# Fitting a nanobody to a BrnT family toxin

This site on a BrnT family toxin mixes arginines and acidic residues with aromatic and aliphatic side chains. A binder must cover the greasy surfaces without stripping water from charged groups that it leaves unpaired.

Target sequence: MTKIAFDASKRLTTLVERGLDMADAAEVFEGDHLTVEDDRFEYGESRYITVGFLAGWMVVLVWTPRGEACRIISMRKANDREQKAYAPRFR

Starting nanobody (VHH): EVQLVESGGGLVQPGRSLTLSCAASGFTFSDYDMGWYRQAPGKQRELVAAIIDGDANYADSVKGRFTISRDNAKNSIYLQMNSLRPEDTALYYCAADDNVTLKWDYWGQGTQVTVSS

A model of the two together, with the target as the first chain:
């Protein structure tokens, strides 16, 4: 079972602005997904990007490990370029 | 074709301010992460500030002095540089990443900032 954590204010903003609920991120990890580490910047913590699916949409999660939980930093729908590039990776 | 064009560099005295601009074209601007790098003579290129997934990130050496901002309507990012020091002297580059390679694949030509008495 994937435990999910997040900032409550960021959850609300993401739901209002993007129609996605960070609290549902476990569905993304339980389905088909791909995860890579994001080392483009020294964040002071490990950051990962997971591409997967929520409610039929390809989504992109940014998250960091917090003990046994994945703390979701952001969640958004994949744009057209990301969908084109990642879709073949799920077959 | 992706293009990034920096402007706003110059010669300034220590303690003064400059604002750098980077105008982007050839891609859907709001879909890209954007950042500022700099390279001083004899040193490796280093990340100064970036907006990654809407969040601003700063190198420790510039925190509290530099501010990155983004204007999607103008396809531009900016770097407000306050309290400039001689060690901020460098060629400043705009960079973009499309979140597929997770590497800064697109670069401008750079704008020179020189901080000297």
């Amino acid at each position: 079972m994937t435990k999910i954590a997040f900032d409550a204010s960021k959850r609300l903003t993401t739901l209002v602005e993007r129609g996605l609920d960070m609290a549902d991120a476990a569905e993304v990890f339980e389905g088909d997904h791909l995860t890579v580490e994001d080392d483009r910047f020294e964040y002071g913590e490990s950051r990962y990007i997971t591409v997967g699916f929520l409610a039929g949409w390809m989504v992109v999660l940014v998250w960091t490990p917090r003990g046994e939980a994945c703390r979701i930093i952001s969640m958004r729908k994949a744009n057209d370029r990301e969908q084109k590039a990642y879709a073949p990776r799920f077959r | 074709e992706v293009q990034l064009v920096e402007s706003g560099g110059g010669l300034v005295q220590p303690g003064r301010s400059l604002t750098l601009s980077c105008a982007a074209s050839g891609f859907t601007f709001s879909d890209y992460d954007m950042g500022w790098y700099r390279q001083a003579p004899g040193k490796q290129r280093e990340l100064v500030a970036a907006i990654i997934d809407g969040d601003a990130n700063y190198a420790d050496s510039v925190k509290g002095r530099f501010t990155i901002s983004r204007d999607n309507a103008k396809n531009s990012i900016y770097l407000q540089m306050n309290s400039l020091r001689p060690e901020d002297t460098a060629l400043y580059y705009c960079a973009a990443d499309d979140n597929v390679t997770l590497k800064w694949d697109y670069w401008g030509q750079g704008t020179q900032v020189t901080v000297s008495s």

All structures and binding effects here are computed, not measured. Numbering runs sequentially along each chain, without an antibody scheme, and every edit is in the binder.

## Variant 1

How does p.Trp104Glu, in CDR3, affect the design?

Prediction: It is inferior by the score and is dropped. Trp104 lies against target Arg40, whereas the glutamate variant cannot be placed reliably. An opposite charge apparently cannot replace the broad ring.

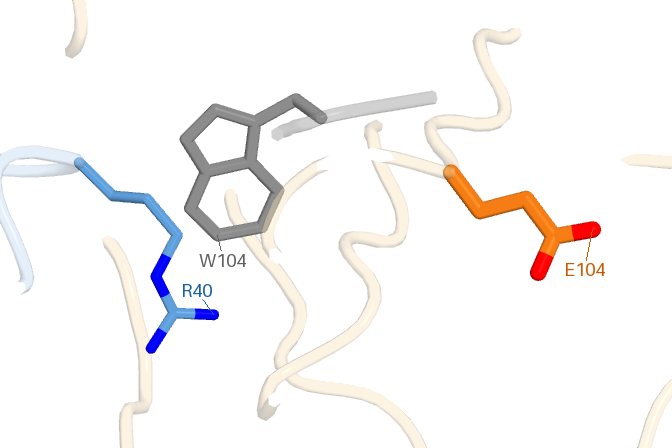
p.Trp104Glu laid onto the earlier pose, with the old side chain gray, the new one orange and target Arg40 blue. Dashes in these pictures mark polar contacts in a single prediction; the text counts only contacts that most of the models share.

## Variant 2

What follows from p.Asn99Gly in CDR3?

Prediction: Predicted binding is about the same, and asparagine stays. Its hydrogen bond to target Arg40 seems dispensable, since glycine only grazes the target's Arg40, Glu82 and Tyr86.

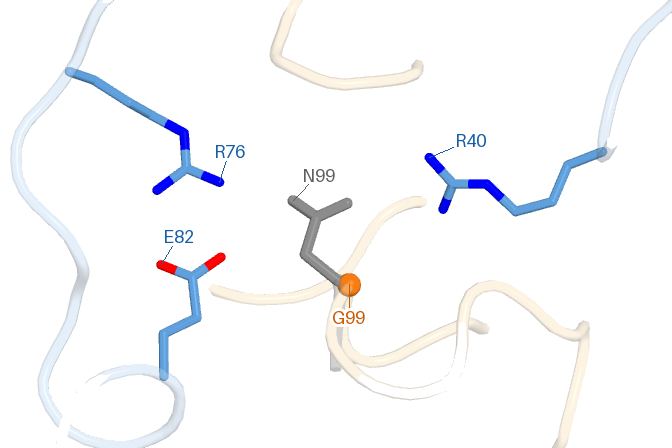
p.Asn99Gly with target Arg40, Arg76 and Glu82.

## Variant 3

What does p.Tyr32Trp do in CDR1?

Prediction: The score hardly moves, so tyrosine remains. Tyr32 rests against target Arg81, which the larger tryptophan merely brushes.

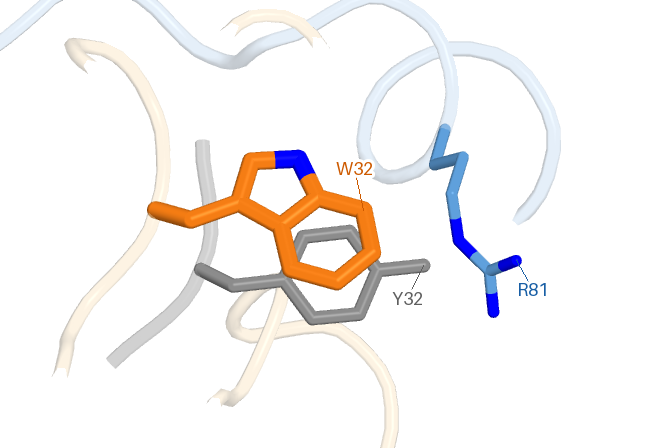
p.Tyr32Trp with target Arg81.

## Variant 4

How does p.Asp97Arg fare in CDR3?

Prediction: It is a comparable predicted binder and is not adopted. A salt bridge to target Arg40 gives way to neighboring positive charges, though packing persists. Binder Ala50 and Ile52 gain contacts with target Phe41, while other contacts disappear, including binder Asp53's hydrogen bond to target Ser74. The gains and losses may cancel.

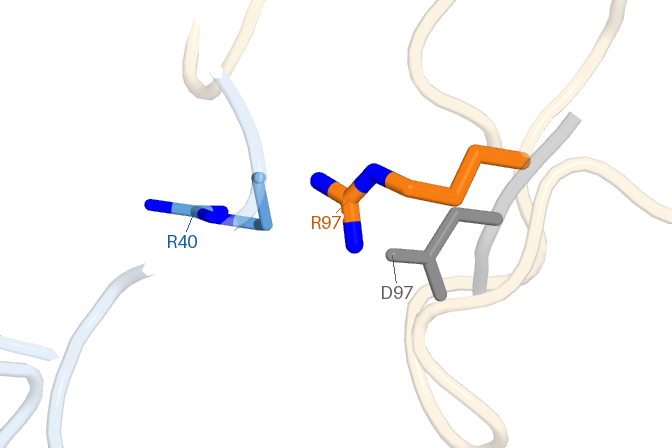
p.Asp97Arg with target Arg40.

## Variant 5

What is the effect of p.Asp31Gln in CDR1?

Prediction: Modelled binding is essentially unchanged, and the starting design stands. Both residues lie against target Asn79, a contact that apparently needs no charge.

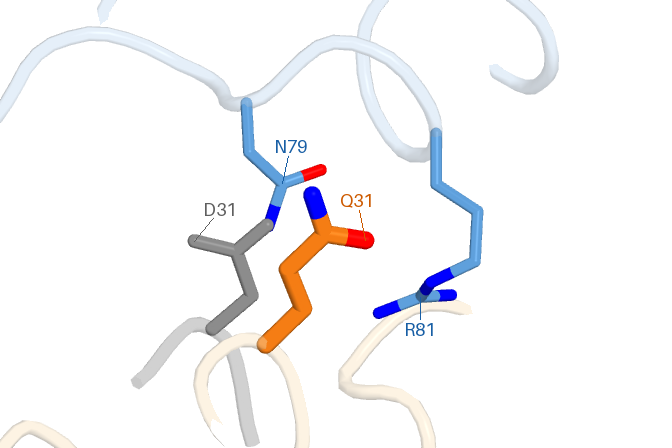
p.Asp31Gln with target Asn79 and Arg81.

## Variant 6

What happens with p.Ala59Trp + p.Asn99Pro, in CDR2 and CDR3?

Prediction: Predicted binding is weaker, and neither edit is kept. Beforehand, Ala59 skims target Phe41 and Asn99 hydrogen-bonds to target Arg40; afterward, no dependable pose emerges. Tryptophan's bulk or proline's backbone constraint could be responsible.

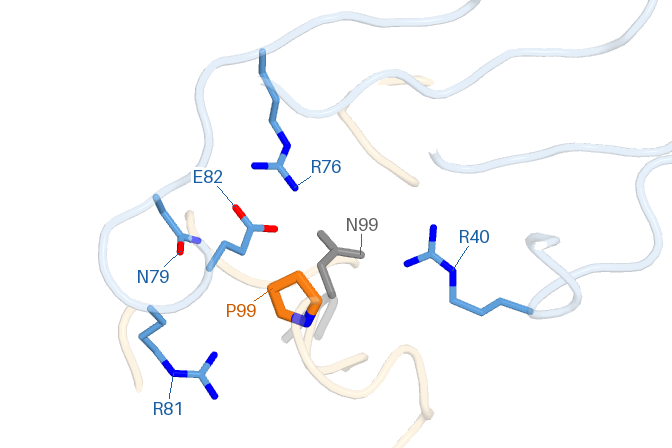
p.Asn99Pro with target Arg40, Arg76 and Glu82.

## Variant 7

How does p.Tyr58Leu + p.Asn99Ser, in CDR2 and CDR3, compare?

Prediction: The pair is superior by the score and gives the best design so far. Serine hydrogen-bonds to target Glu82, whereas asparagine bonds to target Arg40. Position 58 only grazes target Phe41 either way. A short hydroxyl donor suits a carboxylate, but neither edit is tested alone, so neither can take the credit.

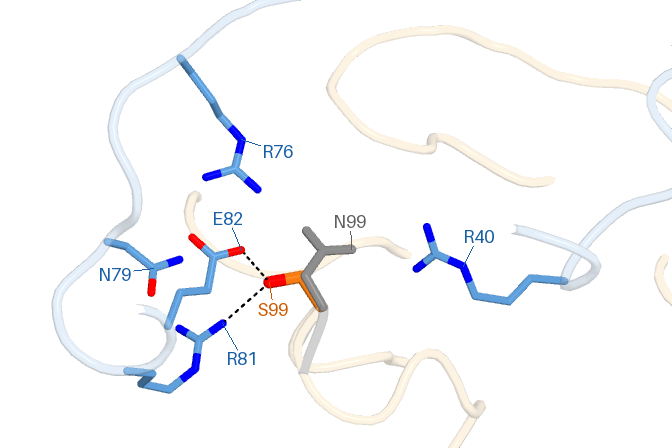
p.Asn99Ser with target Arg40, Arg76 and Glu82.

## Variant 8

What comes of p.Asp33His in CDR1?

Prediction: This is a better predicted binder, and histidine is carried forward. Aspartate's salt bridge to target Arg40 becomes a hydrogen bond plus packing, suggesting that a polar ring suits this arginine better than charge alone.

Binder Asp31 and Asp53 also gain backbone hydrogen bonds to target Arg76 and Lys10, respectively, although Asp53 loses its salt bridge to that arginine.

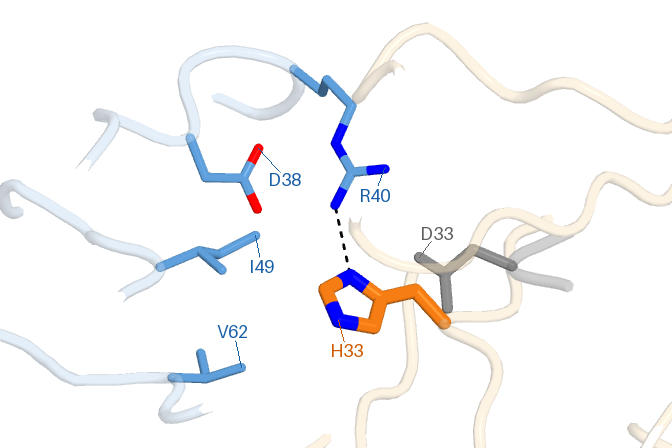
p.Asp33His with target Asp38, Arg40, Ile49 and Val62.

## Variant 9

How does the design respond to p.Asp105Gly in CDR3?

Prediction: Predicted binding is far weaker, so aspartate stays. In the best design so far, Asp105 forms a salt bridge with Arg81 on a target helix. Glycine makes no lasting contact, and may loosen the loop as well as removing the charge pair.

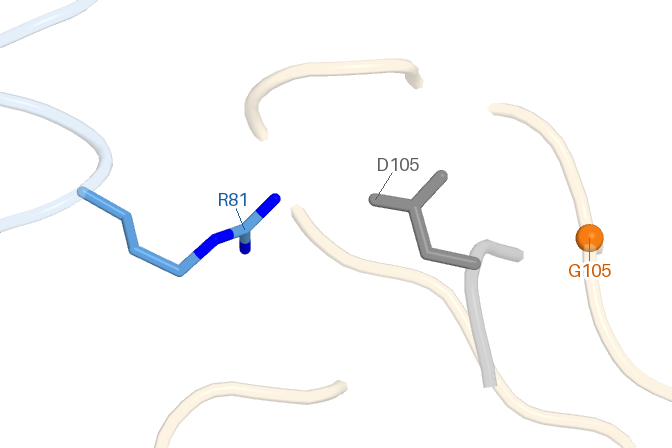
p.Asp105Gly with target Arg81.

## Variant 10

What does p.Tyr32Ser change in CDR1?

Prediction: The variant is much less likely to bind, by the model, and is discarded. Tyr32 now only brushes target Asn79 and Arg81, yet serine leaves the pose uncertain. Since tryptophan is tolerated earlier, an aromatic ring may support the binder's own loop shape.

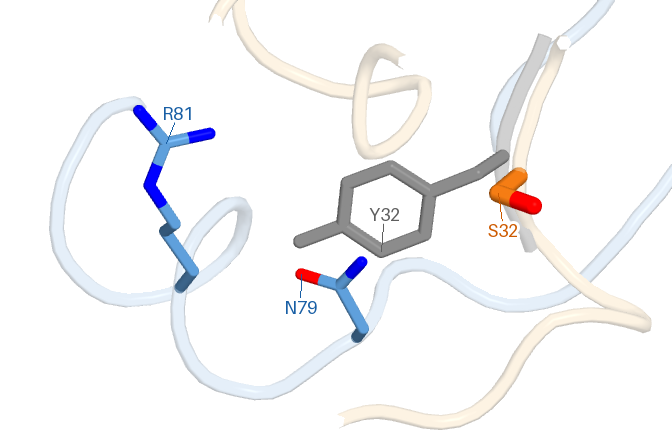
p.Tyr32Ser laid onto the earlier pose, with target Asn79 and Arg81.

## Variant 11

Where does p.Tyr106Asn, in CDR3, leave the design?

Prediction: It is far inferior by the score, and tyrosine is retained. A glancing contact with target Arg81 disappears and the binder shifts, losing its backbone hydrogen bonds to target Arg76 and Lys10. This ring too may matter mainly as structural support.

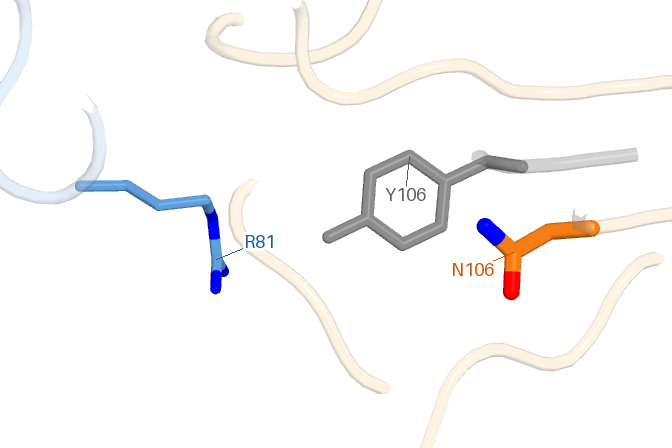
p.Tyr106Asn with target Arg81.

## Variant 12

What results from p.Ala50Met in CDR2?

Prediction: Predicted binding is far stronger, making this the best design so far. Alanine has no persistent target contact, while methionine reaches Phe41 and Tyr43 in a target loop. Its flexible, nonpolar chain probably fills space beside these rings, outweighing the loss of binder Asp53's backbone hydrogen bond to target Lys10.

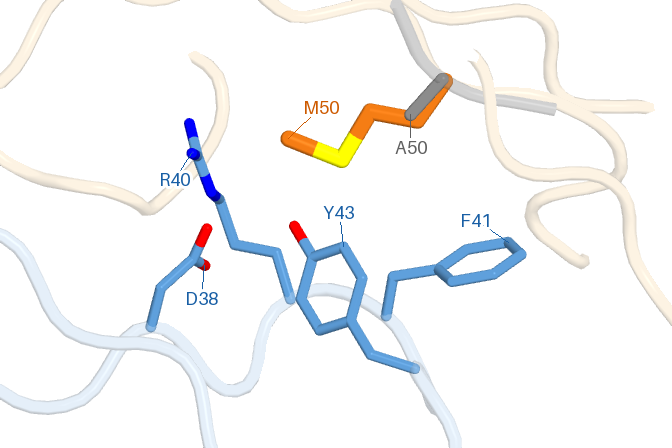
p.Ala50Met with target Asp38, Arg40, Phe41 and Tyr43.

## Variant 13

How does p.Asp31Asn + p.Tyr32Thr perform in CDR1?

Prediction: It makes a much poorer predicted binder, and both edits are dropped. Asp31 hydrogen-bonds to target Asn79 and has a backbone hydrogen bond with target Arg76; asparagine bonds to target Arg18 instead. Thr32 grazes target Asn79, and binder Met50 loses target Phe41. Removing the ring at 32 is a plausible cause, as with serine, but the effects cannot be separated.

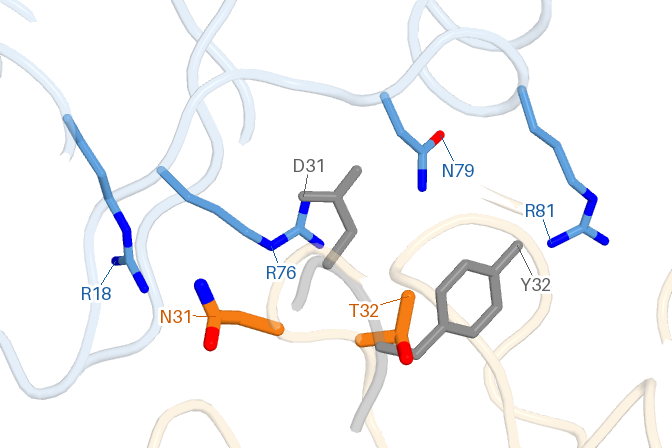
p.Asp31Asn + p.Tyr32Thr with target Arg18, Arg76, Asn79 and Arg81.

## Variant 14

What is expected of p.Asn57Thr in CDR2?

Prediction: By the model, binding is less likely, so asparagine remains. It lies against both Phe41 and Tyr43 of the target, whereas threonine keeps only Phe41. The shorter, branched side chain may be unable to span both rings.

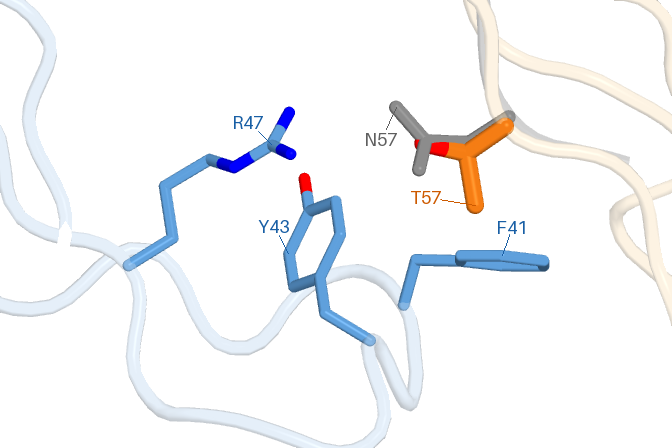
p.Asn57Thr with target Phe41, Tyr43 and Arg47.

## Variant 15

How does p.Met50Tyr turn out in CDR2?

Prediction: Tyrosine is inferior by the score, and methionine stays. The new residue hydrogen-bonds to target Asp38 and Arg40 and presses against Arg40 and Phe41, but misses target Tyr43. Binder His33 also stops packing against target Arg40. With alanine apparently too short and tyrosine perhaps too bulky, fit seems to matter more than added hydrogen bonds.

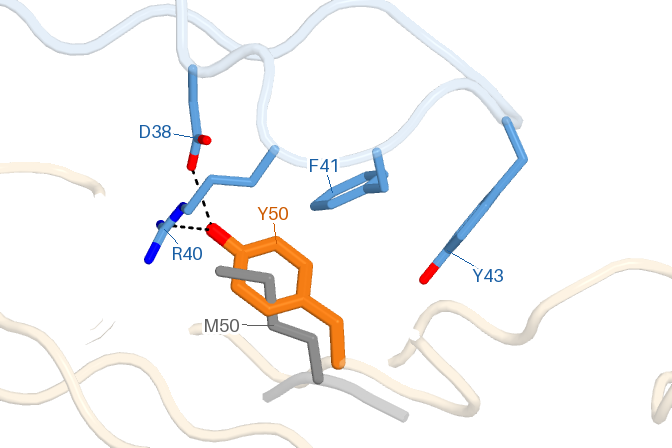
p.Met50Tyr with target Asp38, Arg40, Phe41 and Tyr43.

## Variant 16

What does p.Asp31Glu + p.Leu102Val, in CDR1 and CDR3, produce?

Prediction: Computed binding is weaker, and the pair is set aside. Glu31 keeps the backbone hydrogen bond with target Arg76 but loses the hydrogen bond to target Asn79. Val102 retains target Arg40 and Ile49 while trading nonpolar Val36 for charged Asp38, a less natural neighbor for a hydrocarbon. Either edit could account for the decline.

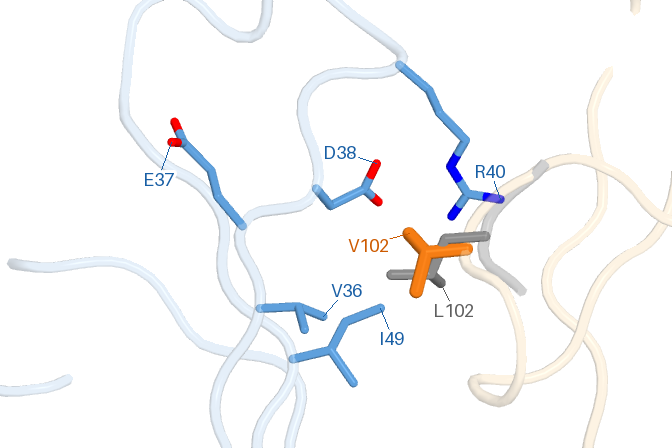
p.Leu102Val with target Val36, Asp38, Arg40 and Ile49.

## Variant 17

What follows from p.Ile52Thr in CDR2?

Prediction: A far poorer predicted binder results, so isoleucine is kept. Both residues touch Val62 on a target strand, and binder His33 loses its packing against target Arg40. Threonine probably covers the nonpolar valine less well, and new polar contacts elsewhere do not compensate.

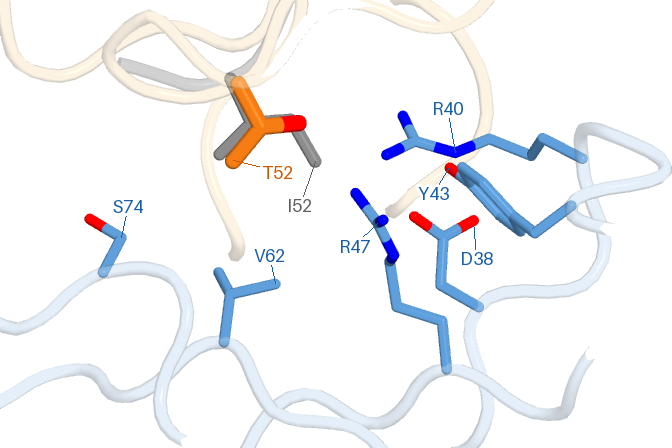
p.Ile52Thr with target Arg40, Tyr43 and Val62.

## Variant 18

How does p.Asp98Glu fare in CDR3?

Prediction: Predicted binding is much weaker, and the edit is rejected. Glutamate preserves the salt bridge to target Arg81 but loses the hydrogen bond to target Asn79. Binder Ser99 also loses backbone hydrogen bonds to target Glu82 and Tyr86. The extra methylene may unsettle the loop against this helix, even though a close approach of like charges disappears.

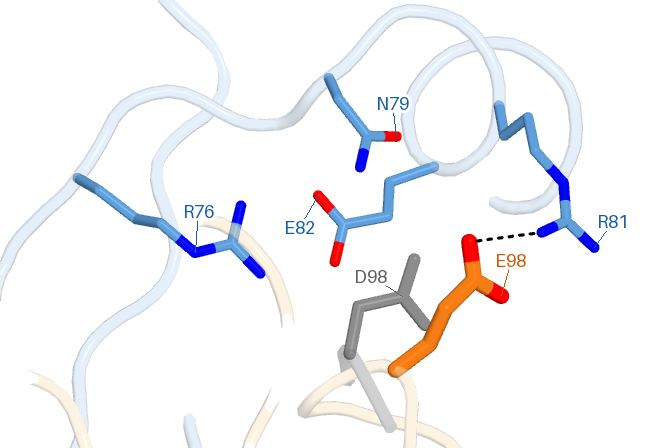
p.Asp98Glu with target Arg76, Asn79, Arg81 and Glu82.

## Variant 19

What is the effect of p.Thr101Ile in CDR3?

Prediction: The variant is far inferior by the score, and threonine stays. Both residues merely skim target Arg81, so direct contacts do not explain the result. Binder His33 and Trp104 both lose packing against target Arg40, which suggests an indirect effect.

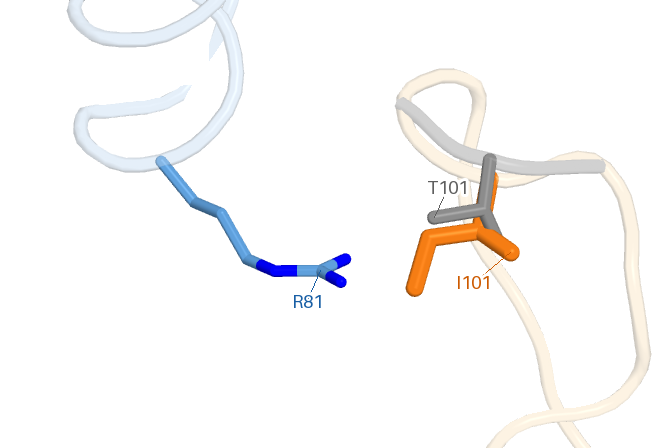
p.Thr101Ile with target Arg81.

## What this target wants from a binder

The overall best is variant 12, carrying p.Asp33His + p.Ala50Met + p.Tyr58Leu + p.Asn99Ser. It is a far better predicted binder than the start, with a confidently modelled interface.

Final sequence: EVQLVESGGGLVQPGRSLTLSCAASGFTFSDYHMGWYRQAPGKQRELVAMIIDGDANLADSVKGRFTISRDNAKNSIYLQMNSLRPEDTALYYCAADDSVTLKWDYWGQGTQVTVSS

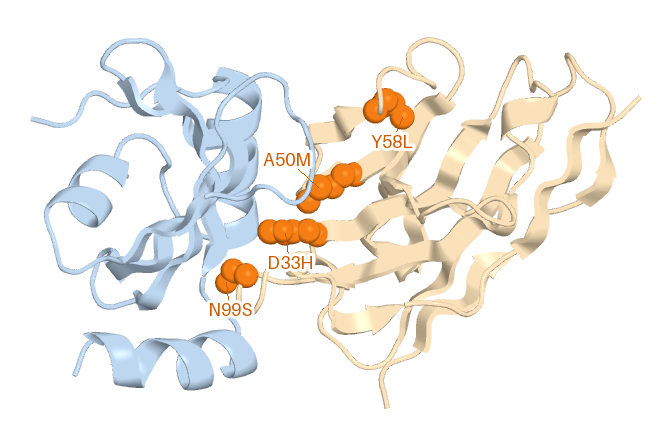
The final complex, with the target pale blue, the binder pale orange and side chains that differ from the start as orange spheres.

The predictions favor surrounding target Arg40 with packing surfaces: a polar ring at binder position 33, tryptophan at 104 and leucine at 102. The charge at binder position 97 seems less important. Target Phe41 and Tyr43 are best served by flexible, nonpolar Met50 and by Asn57 of the binder, and target Val62 by hydrophobic Ile52.

Along the target's Arg81 helix, the predictions favor aspartates at binder positions 98 and 105, with Ser99 hydrogen-bonding to target Glu82. They argue against lengthening the acid at 98, placing tyrosine at 50, threonine at 52 or 57, or isoleucine at 101, and against removing the binder's rings at 32 and 106, however little those touch the target.